Changes to a nanobody against a polyphosphate phosphotransferase

The target was ADP/GDP-polyphosphate phosphotransferase from Saprospirales, possibly a single domain of it: MDNKFSDKELSLLSSSRGIEYLLMSSKPNFREVADQLIYEKQLIKLQAELIKAQNWVVEQEERVIVIVEGREFAGKGHAVRAFTDHLNPRSMRVVALQKPTPKERGQWYFKRYVQQLPERGEIAFFDRSWYNRAIVEPVNGFCTPDEYNRFMNEVNHFEEMLIGDGIRLLKFYLSISRDEQKRRIEAVRKNALRRWELTPVDLAALKLWDEYTRYKKAMFQRTNGKINPWIKIKADDMRQAHLTGIRRILKALPYK

The starting nanobody, numbered sequentially along its chain, was: ELQLVESGGGLVQAGGSLTVSCAASGFTISRHTMGWSRQAPGKERELVAMIKDDGSTKYADTVEGRFTISRDNAKNTLYLQMNSLKPEDTAMYYCVADFDPYGYRSYYDTNYWGQGTQVTVSG

The two are predicted to dock like this:
């Protein structure tokens, strides 16, 4: 099969960015580097549209929540970075809460999330969300069955109150296959730097796949309503997931 | 040409200080997680310090409080300042770069390593 490249692809490959990518491999793959550079051009165009959408949010004094959920290694953090990389940080925030402190565990569950809700003219991007109690907490024993049941009974009402108050709520779920999660976990384990970031939850995720699946299905069945739907994104291809995610944000906001 | 070149190793007395450096070419260090790993004779490599693209750092328990990782983006150079050195810090010190943080770019090398610089702590 011929490895033919268009004039545009050859120009991208010979750029400083293309040369850097080629040098990052002992066995360079010119097609893969070209595809990455094409992706980066597509991404920046969509990110430019996101800047326009943010300006609309500021001008109209809108309040927007973008939730990014998914399994361990689904790429939640990378997706949020792709969404926010060129936005004005004065009119947005990234919310990535750590596990609750003992004090926070004694509070109303939603309190620490309510404290992070957007101001007028602000987009709040949640890397994880109150949906921790729908999946990761019950799977790993971090909440009681009663706490889980109360959350599942209450979350639609909570979101309906936010939406009824005029907040625009977008809920993304990044869906990866079991094979892709396994591949990503193994890649992280072999990485001399990133294996330091592996947590016990990360290490248990693959063997708990079926349990995570059970809670994921229950979450979709009970919280994928007409007014508060989930936007499911196939994320085995992270580049396509980022582009699709941005297109869905742009579709949901009437900024044009 | 892609290179990581360590320098500044040598012989130092216990309790002393030493700075090792890693000059990078062919890529921009500030776009990557960078680290220092060490290997004593007959031992496995051990990551001792890491600095992410956002500037945050992490250290092995055995060196925390004594070692400081830093970078100079203008010089494209990574540093490890080692204070209060102990004989057990004796090792070859390697600079390492993360080229594939999630492993989804299967055609890129995962990590790239320098040649190392020897640090010997006597006493």
């Amino acid at each position: 099969m011929d490895n033919k490249f268009s004039d545009k692809e050859l120009s991208l490959l010979s750029s400083s960015r293309g040369i850097e990518y080629l040098l990052m491999s002992s066995k360079p793959n010119f097609r893969e580097v070209a595809d990455q550079l094409i992706y980066e051009k597509q991404l920046i165009k969509l990110q430019a549209e996101l800047i326009k959408a943010q300006n609309w949010v500021v001008e109209q004094e809108e309040r927007v929540i973008v939730i990014v959920e998914g399994r361990e290694f689904a790429g939640k953090g990378h997706a949020v970075r792709a969404f926010t990389d060129h936005l004005n940080p004065r009119s947005m925030r990234v919310v990535a809460l750590q596990k609750p402190t003992p004090k926070e565990r004694g509070q109303w569950y939603f309190k620490r999330y309510v404290q992070q809700l957007p101001e007028r003219g602000e987009i709040a991007f949640f890397d994880r969300s109150w949906y921790n109690r729908a999946i990761v907490e019950p799977v790993n024993g971090f909440c009681t069955p009663d706490e889980y049941n109360r959350f599942m009974n209450e979350v639609n009402h909570f979101e309906e109150m936010l939406i009824g108050d005029g907040i625009r709520l977008l809920k993304f779920y990044l869906s990866i296959s079991r094979d892709e999660q396994k591949r990503r976990i193994e890649a992280v384990r072999k990485n001399a730097l990133r294996r330091w970031e592996l947590t016990p939850v990360d290490l248990a995720a693959l063997k708990l796949w079926d349990e995570y699946t059970r809670y994921k299905k229950a979450m979709f069945q009970r919280t994928n309503g007409k007014i508060n739907p989930w936007i499911k994104i196939k994320a085995d291809d992270m580049r396509q997931a980022h582009l699709t995610g941005i297109r869905r944000i742009l579709k949901a906001l009437p900024y044009k | 040409e892609l290179q990581l070149v360590e320098s500044g190793g040598g012989l130092v007395q216990a309790g002393g200080s030493l700075t090792v450096s890693c000059a990078a070419s062919g890529f921009t260090i500030s776009r990557h997680t960078m680290g220092w790993s060490r290997q004593a004779p007959g031992k496995e490599r051990e990551l001792v310090a890491m600095i992410k693209d956002d500037g945050s750092t992490k250290y092995a328990d055995t060196v925390e409080g004594r070692f400081t990782i830093s970078r100079d983006n203008a010089k494209n150079t990574l540093y490890l300042q080692m204070n209060s050195l102990k004989p057990e810090d004796t090792a070859m010190y390697y600079c390492v770069a993360d080229f594939d943080p999630y492993g989804y770019r299967s055609y890129y090398d995962t990590n790239y390593w320098g040649q190392g610089t020897q640090v010997t702590v006597s006493g």

All the structures and binding outcomes here were predicted by computation, and none was measured.

1. The first candidate changed tyrosine 104 to tryptophan in the binder's CDR3 loop, where the tyrosine rested against the target's Met238. In the modelled complex, this variant bound less favorably than the running best, the starting design. The binder shifted, the tryptophan lay against target residues Tyr21, Glu32 and Gln36, and binder Thr110 gained a hydrogen bond to target Asn191. The larger ring may not have fitted beside Met238.

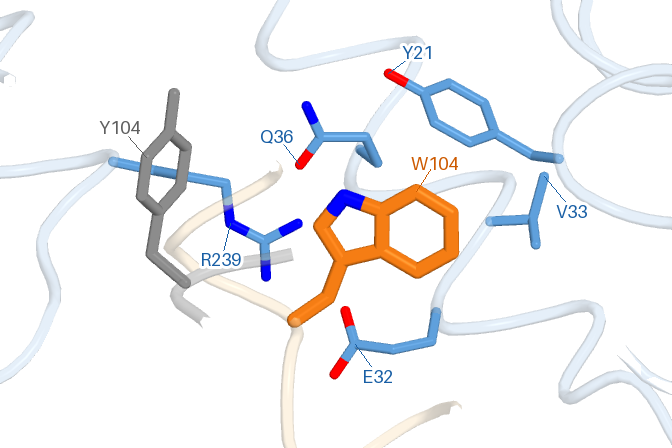
Tyrosine 104 (old side chain, gray) to tryptophan (new, orange), with target residues including Tyr21, Glu32 and Gln36 (blue) and the old binder laid onto the new pose. Each close-up shows one of several predicted models, with close polar atoms joined by dashes; only those that persist from model to model count as bonds in the text.

2. Next came glycine 35 to isoleucine in CDR1, with methionine 50 to valine in CDR2. The glycine had grazed the target's Leu193, while the methionine packed against Leu193 and Trp196. The pair brought a large loss of predicted affinity. The binder could no longer be placed with confidence, so we had no new contacts to read. Isoleucine may have crowded a tight space, or valine may have fallen short of that hydrophobic patch.

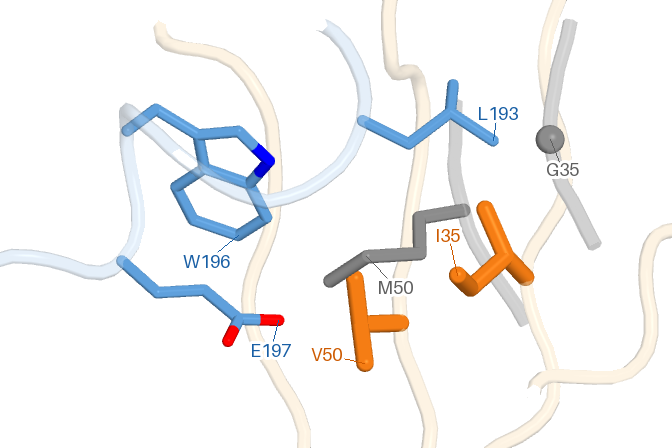
Glycine 35 to isoleucine and methionine 50 to valine, with target Leu193, Trp196 and Glu197.

3. This candidate changed glycine 26 to aspartate, at a CDR1 position that only brushed the target's Glu20 and Leu23. In the calculations, the change appeared to compromise binding. The aspartate found no lasting partner, although binder Thr110 gained a hydrogen bond to target Asn191. Repulsion from Glu20 was one possible cause, and the loss of glycine's backbone freedom was another.

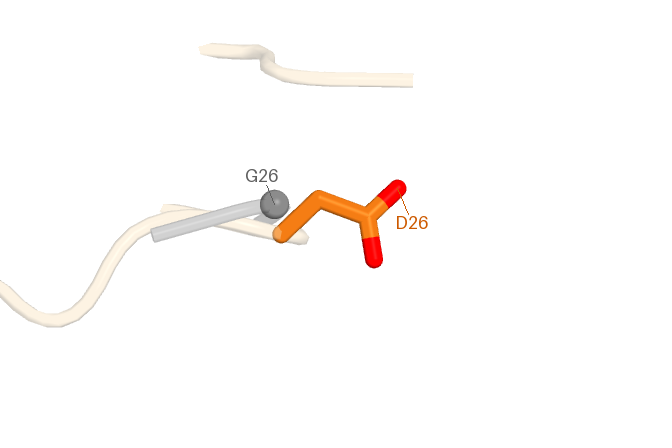
Glycine 26 to aspartate, with the old binder laid onto the new pose and no target residue near enough to draw.

4. Here tyrosine 59 to leucine in CDR2 came with tyrosine 108 to valine in CDR3. Tyr59 had skimmed the target's Trp196, and Tyr108 had leaned on the target's Tyr21. Together the changes were predicted to favor complex formation, and both were carried into the new running best. Leu59 still only skimmed Trp196, while Val108 settled against target Met24. Elsewhere, hydrogen bonds formed from the backbone of binder Asp100 to target Asn191, from binder Tyr104 to target His78, and from binder Ser106 to target Glu32. A smaller residue at 108 may have let CDR3 sit closer, but neither change was tried alone.

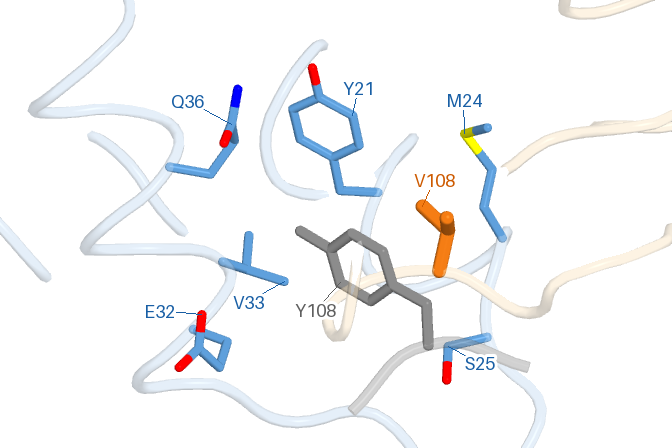
Tyrosine 108 to valine, with target residues including Tyr21, Met24 and Glu32.

5. The next candidate combined lysine 52 to histidine with aspartate 53 to glutamine. These CDR2 neighbours had formed salt bridges, the lysine with the target's Glu197 and the aspartate with its Arg81. Basically, the changes pushed predicted binding far downward. His52 made a hydrogen bond to Glu197, but Gln53 held no stable contact. The binder moved, and its Asp100 and Pro101 lost their backbone hydrogen bonds to target Asn191 and Arg194, while its Asp98 gained a salt bridge to Arg194. Largely neutral side chains were probably poor substitutes where the target offered complementary charges.

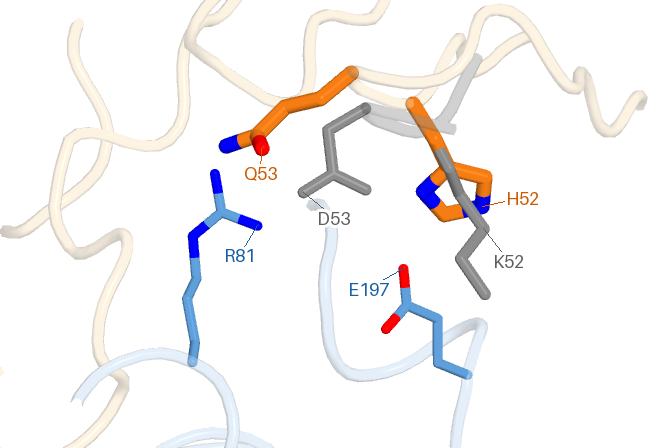
Lysine 52 to histidine and aspartate 53 to glutamine, with target Arg81 and Glu197.

6. Lysine 52 to tyrosine was then paired with proline 101 to isoleucine. The lysine had its salt bridge to target Glu197, and the proline, in CDR3, had a backbone hydrogen bond to target Arg194. In the modelled complex, this variant bound far less favorably than the running best. Tyr52 lay against Glu197 and hydrogen-bonded to it, while Ile101 met target Tyr21 in a shifted pose. Binder Met50 came away from Glu197, and binder Tyr102 from target His78. Losing the charge at 52 could explain this result and the previous one, though the change at 101 may also have reshaped the loop.

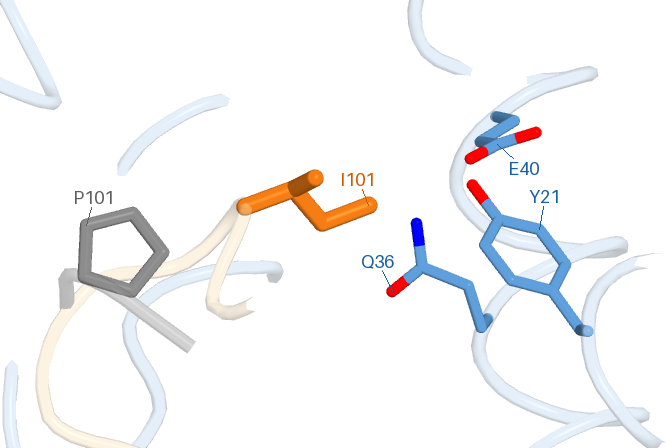
Proline 101 to isoleucine, with target Tyr21, Gln36 and Glu40 and the old binder laid onto the new pose.

7. In CDR1, phenylalanine 27 to leucine came with glycine 35 to asparagine. The old residues had made only glancing contact, with the target's Glu20 and Leu193 respectively. The result was a large loss of predicted affinity. No reliable pose emerged, and such faint contacts did not explain the drop. Both candidates that replaced Gly35 had ended this way, which suggested little room for a side chain there, but each carried a second change that could have been responsible.

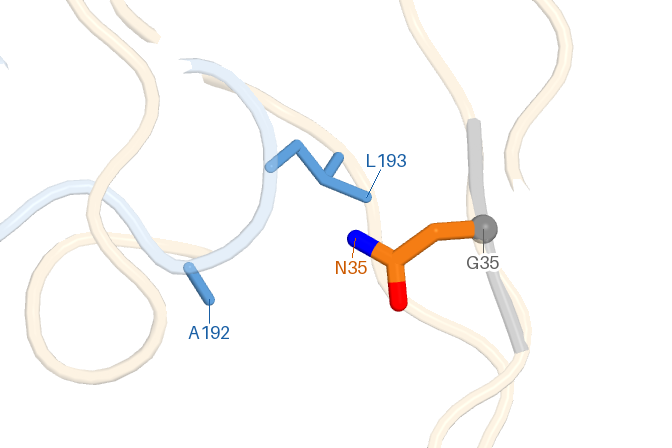
Glycine 35 to asparagine, with target Ala192 and Leu193 and the variant laid onto the earlier design's pose.

8. This candidate changed glycine 26 to tyrosine. In the running best, the glycine just reached the target's Glu20. By the calculations, the change appeared to compromise binding severely. The tyrosine only brushed target Met24, yet the binder moved, and CDR3 lost its backbone hydrogen bonds to target Asn191 and Arg194. Since an acidic and an aromatic replacement had both done worse, a need for glycine's small size or flexibility seemed a better explanation than charge.

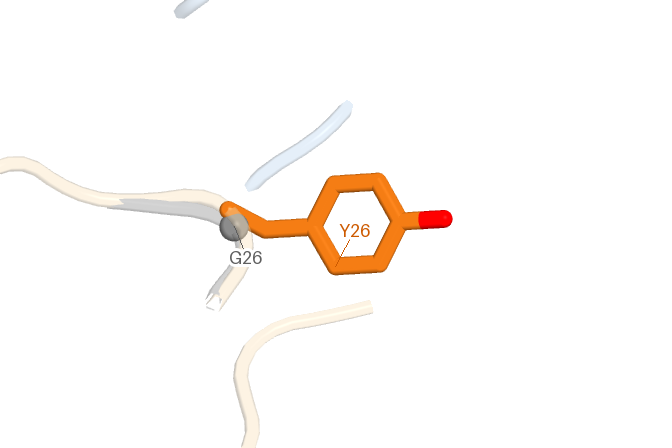
Glycine 26 to tyrosine, with the old binder laid onto the new pose and no target residue close enough to show.

9. Next was tyrosine 107 to arginine in CDR3. The tyrosine had nestled among the target's Tyr21, Glu32, Val33 and Gln36, with a hydrogen bond to Gln36. The change was predicted to strongly disfavor complex formation. We might have expected arginine to pair with Glu32, but it made no persistent contact. The pose shifted, and CDR3 again lost its backbone bonds to target Asn191 and Arg194. The flat ring probably gave this helical surface a support that a flexible, charged chain could not.

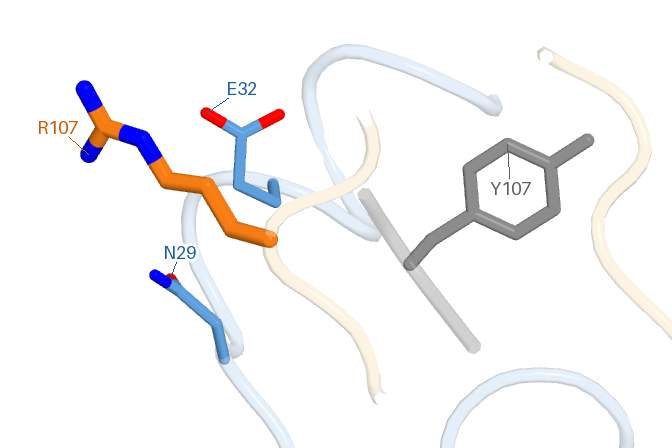
Tyrosine 107 to arginine, with target Asn29 and Glu32 and the old binder laid onto the new pose.

10. Further along CDR3 came threonine 110 to tyrosine, where the threonine had sat against the target's Asn191. Put simply, the change pushed computed binding downward. The tyrosine hardly touched Asn191, and neighbouring binder Asp109 lost its packing against target Ser26, although binder Asp98 gained contact with target Arg194. The ring was perhaps too large to tuck in where threonine had.

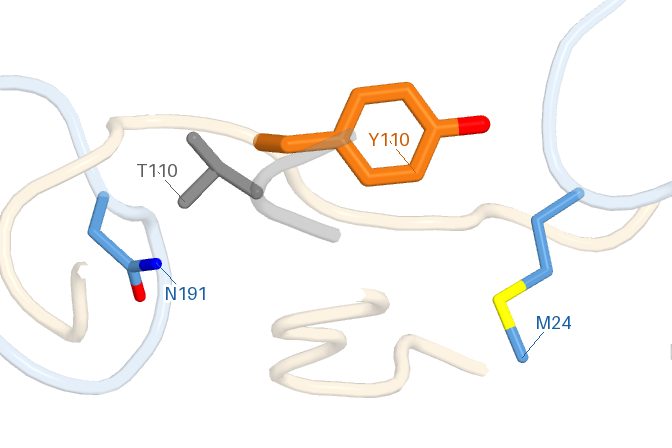
Threonine 110 to tyrosine, with target Met24 and Asn191.

11. The following candidate changed asparagine 111 to glutamate. This CDR3 asparagine had fitted against a target loop, hydrogen-bonding to Asn191 and to the backbone of Ala192. In the modelled complex, the variant bound far less favorably than the running best. Glutamate kept the bond to Ala192 but lost Asn191. The backbone bonds from binder Asp100 and Pro101 also went, and binder Lys52 ended up near the like charge of target Arg194. The loop seemed to suit a short amide, which can donate a hydrogen bond as a carboxylate cannot.

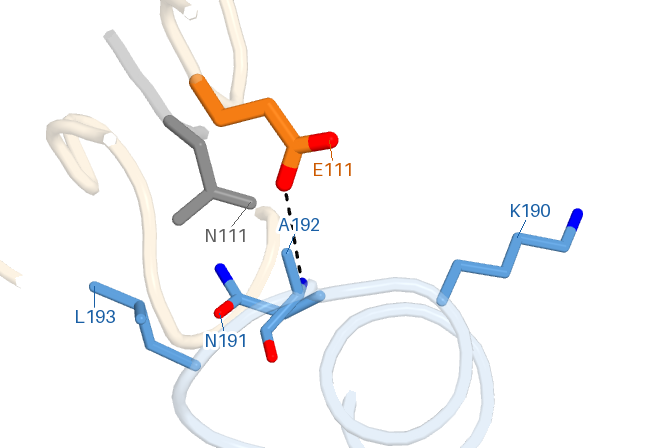
Asparagine 111 to glutamate, with target Lys190, Asn191, Ala192 and Leu193.

12. Then came tyrosine 104 to threonine. In the running best, the tyrosine hydrogen-bonded to the target's His78 and lay against His78, Arg184 and Met238. The variant gave a gain in predicted affinity and became the running best. Thr104 hydrogen-bonded to target Gln36, made a backbone hydrogen bond to target Arg239, and fitted against the target's Tyr39, Met238 and Arg239. Binder Tyr107 gave up its contact with target Val33. A small side chain with a hydroxyl apparently sat among these helices more easily than a bulky ring.

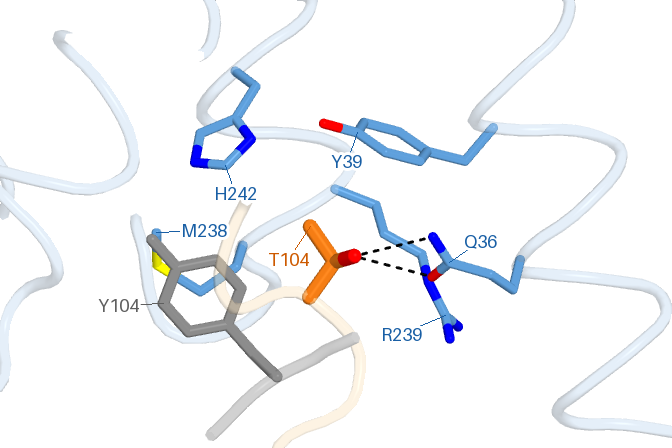
Tyrosine 104 to threonine, with target residues including Gln36, Tyr39, Met238 and Arg239 and the old binder laid onto the new pose.

13. This candidate changed proline 101 to aspartate. By now the proline made only light contact with the target's His78 and Arg81. In the calculations, the change appeared to be about neutral, and it was not kept. Asp101 formed a backbone hydrogen bond to Arg81 and binder Tyr102 reached target Tyr39, but binder Lys52 lost its salt bridge to target Glu197. The gains and the loss may have roughly cancelled.

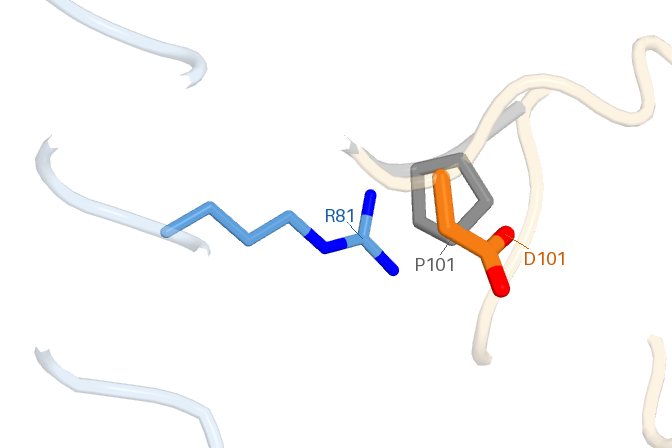
Proline 101 to aspartate, with target Arg81.

14. Aspartate 98 to arginine was combined with aspartate 100 to phenylalanine. These CDR3 aspartates had formed salt bridges with the target's Arg194, and Asp100 also had a backbone hydrogen bond to it. The pair was predicted to strongly disfavor complex formation. The binder's position was too uncertain to assign contacts. Removing the negative charges around Arg194 and adding a positive one plausibly destroyed an anchor, though the share of each change was unknown.

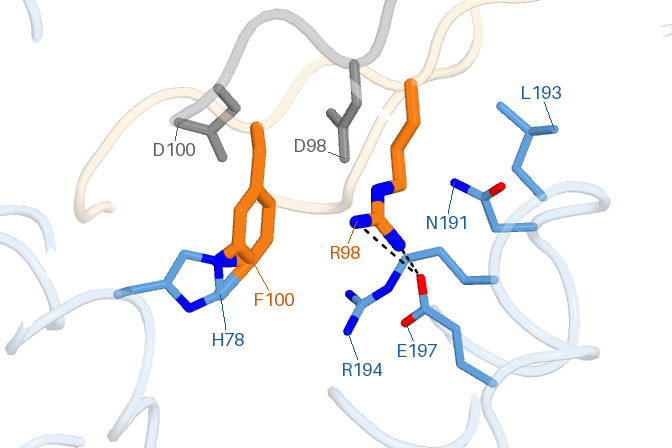
Aspartate 98 to arginine and aspartate 100 to phenylalanine, with target residues including Asn191, Arg194 and Glu197.

15. At the base of CDR3 came valine 96 to tryptophan, where the valine had pressed against the target's Leu193. In short, the change pushed predicted binding far downward. The tryptophan only grazed Leu193. Binder Trp113 gained contact with that leucine, but binder Thr33 and Met50 lost theirs, and the salt bridge from binder Lys52 to target Glu197 broke. The large ring probably obstructed the hollow that had received Leu193.

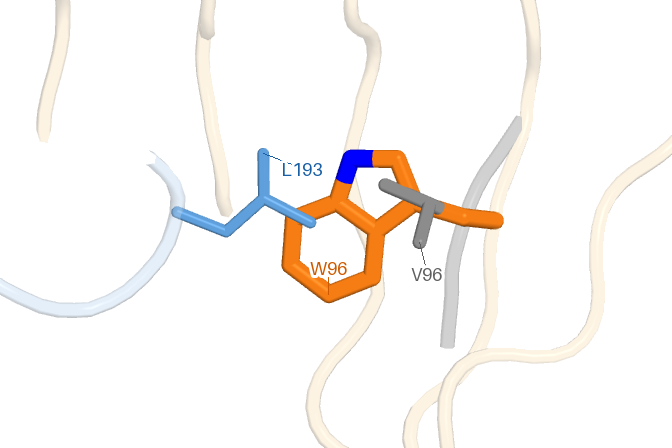
Valine 96 to tryptophan, with target Leu193.

16. This candidate changed threonine 104 to phenylalanine. The threonine had hydrogen bonds to the target's Gln36 and Arg239, and sat against its Tyr39, Met238 and Arg239. In the modelled complex, the variant bound far less favorably than the running best. The binder shifted, and the ring lay against target Glu32 and Gln36 without those hydrogen bonds. Tryptophan had gone to much the same place, which supported the idea that this site preferred a small, polar residue.

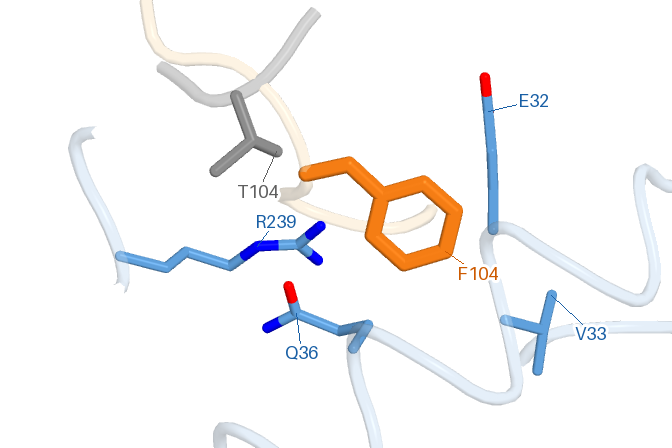
Threonine 104 to phenylalanine, with target Glu32, Val33, Gln36 and Arg239 and the old binder laid onto the new pose.

The best design overall was candidate 12, which carried tyrosine 59 to leucine, tyrosine 108 to valine and tyrosine 104 to threonine. It was predicted to bind far better than the starting nanobody, and its interface was modelled with confidence. Its sequence was: ELQLVESGGGLVQAGGSLTVSCAASGFTISRHTMGWSRQAPGKERELVAMIKDDGSTKLADTVEGRFTISRDNAKNTLYLQMNSLKPEDTAMYYCVADFDPYGTRSYVDTNYWGQGTQVTVSG

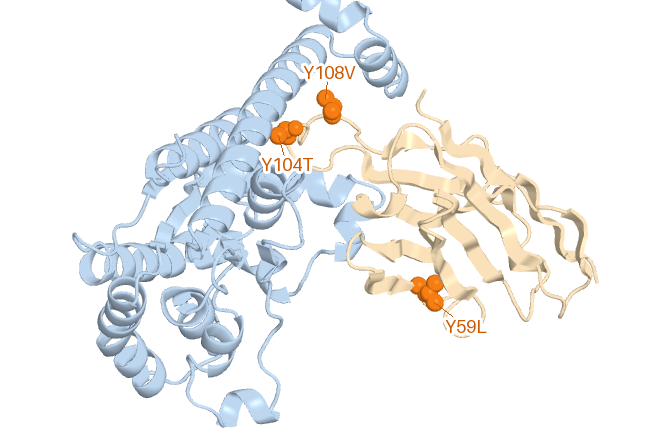
The whole final complex, with the target pale blue, the binder pale orange and the side chains that differ from the start as orange spheres.

So what did this target want from a binder? The predictions favored a close fit around its stretch from Asn191 to Glu197. Target Leu193 was cradled by binder Thr33, Leu47, Met50 and a compact Val96, and target Trp196 lay against binder Leu47, Met50, Lys58 and Ala60. Short polar side chains at binder positions 110 and 111 hydrogen-bonded to target Asn191. Around that core, the favored design matched charges: binder Asp98 and Asp100 with target Arg194, binder Lys52 with target Glu197, and binder Asp53 with target Arg81.

Elsewhere in CDR3, the predictions favored a small hydroxyl-bearing residue at 104 and, together with leucine at 59, valine at 108. They preferred tyrosine to arginine at 107, where the final design met target Glu180 and Arg183. Binder Tyr102 hydrogen-bonded to target Gln47 and Asp85 but was never varied, while position 101 tolerated aspartate. The predictions argued against large rings at binder positions 96, 104 and 110, glutamate at 111, and replacing Gly26. On the less certain evidence of paired changes, they also favored keeping the binder's Gly35 and its charges at 52, 53, 98 and 100.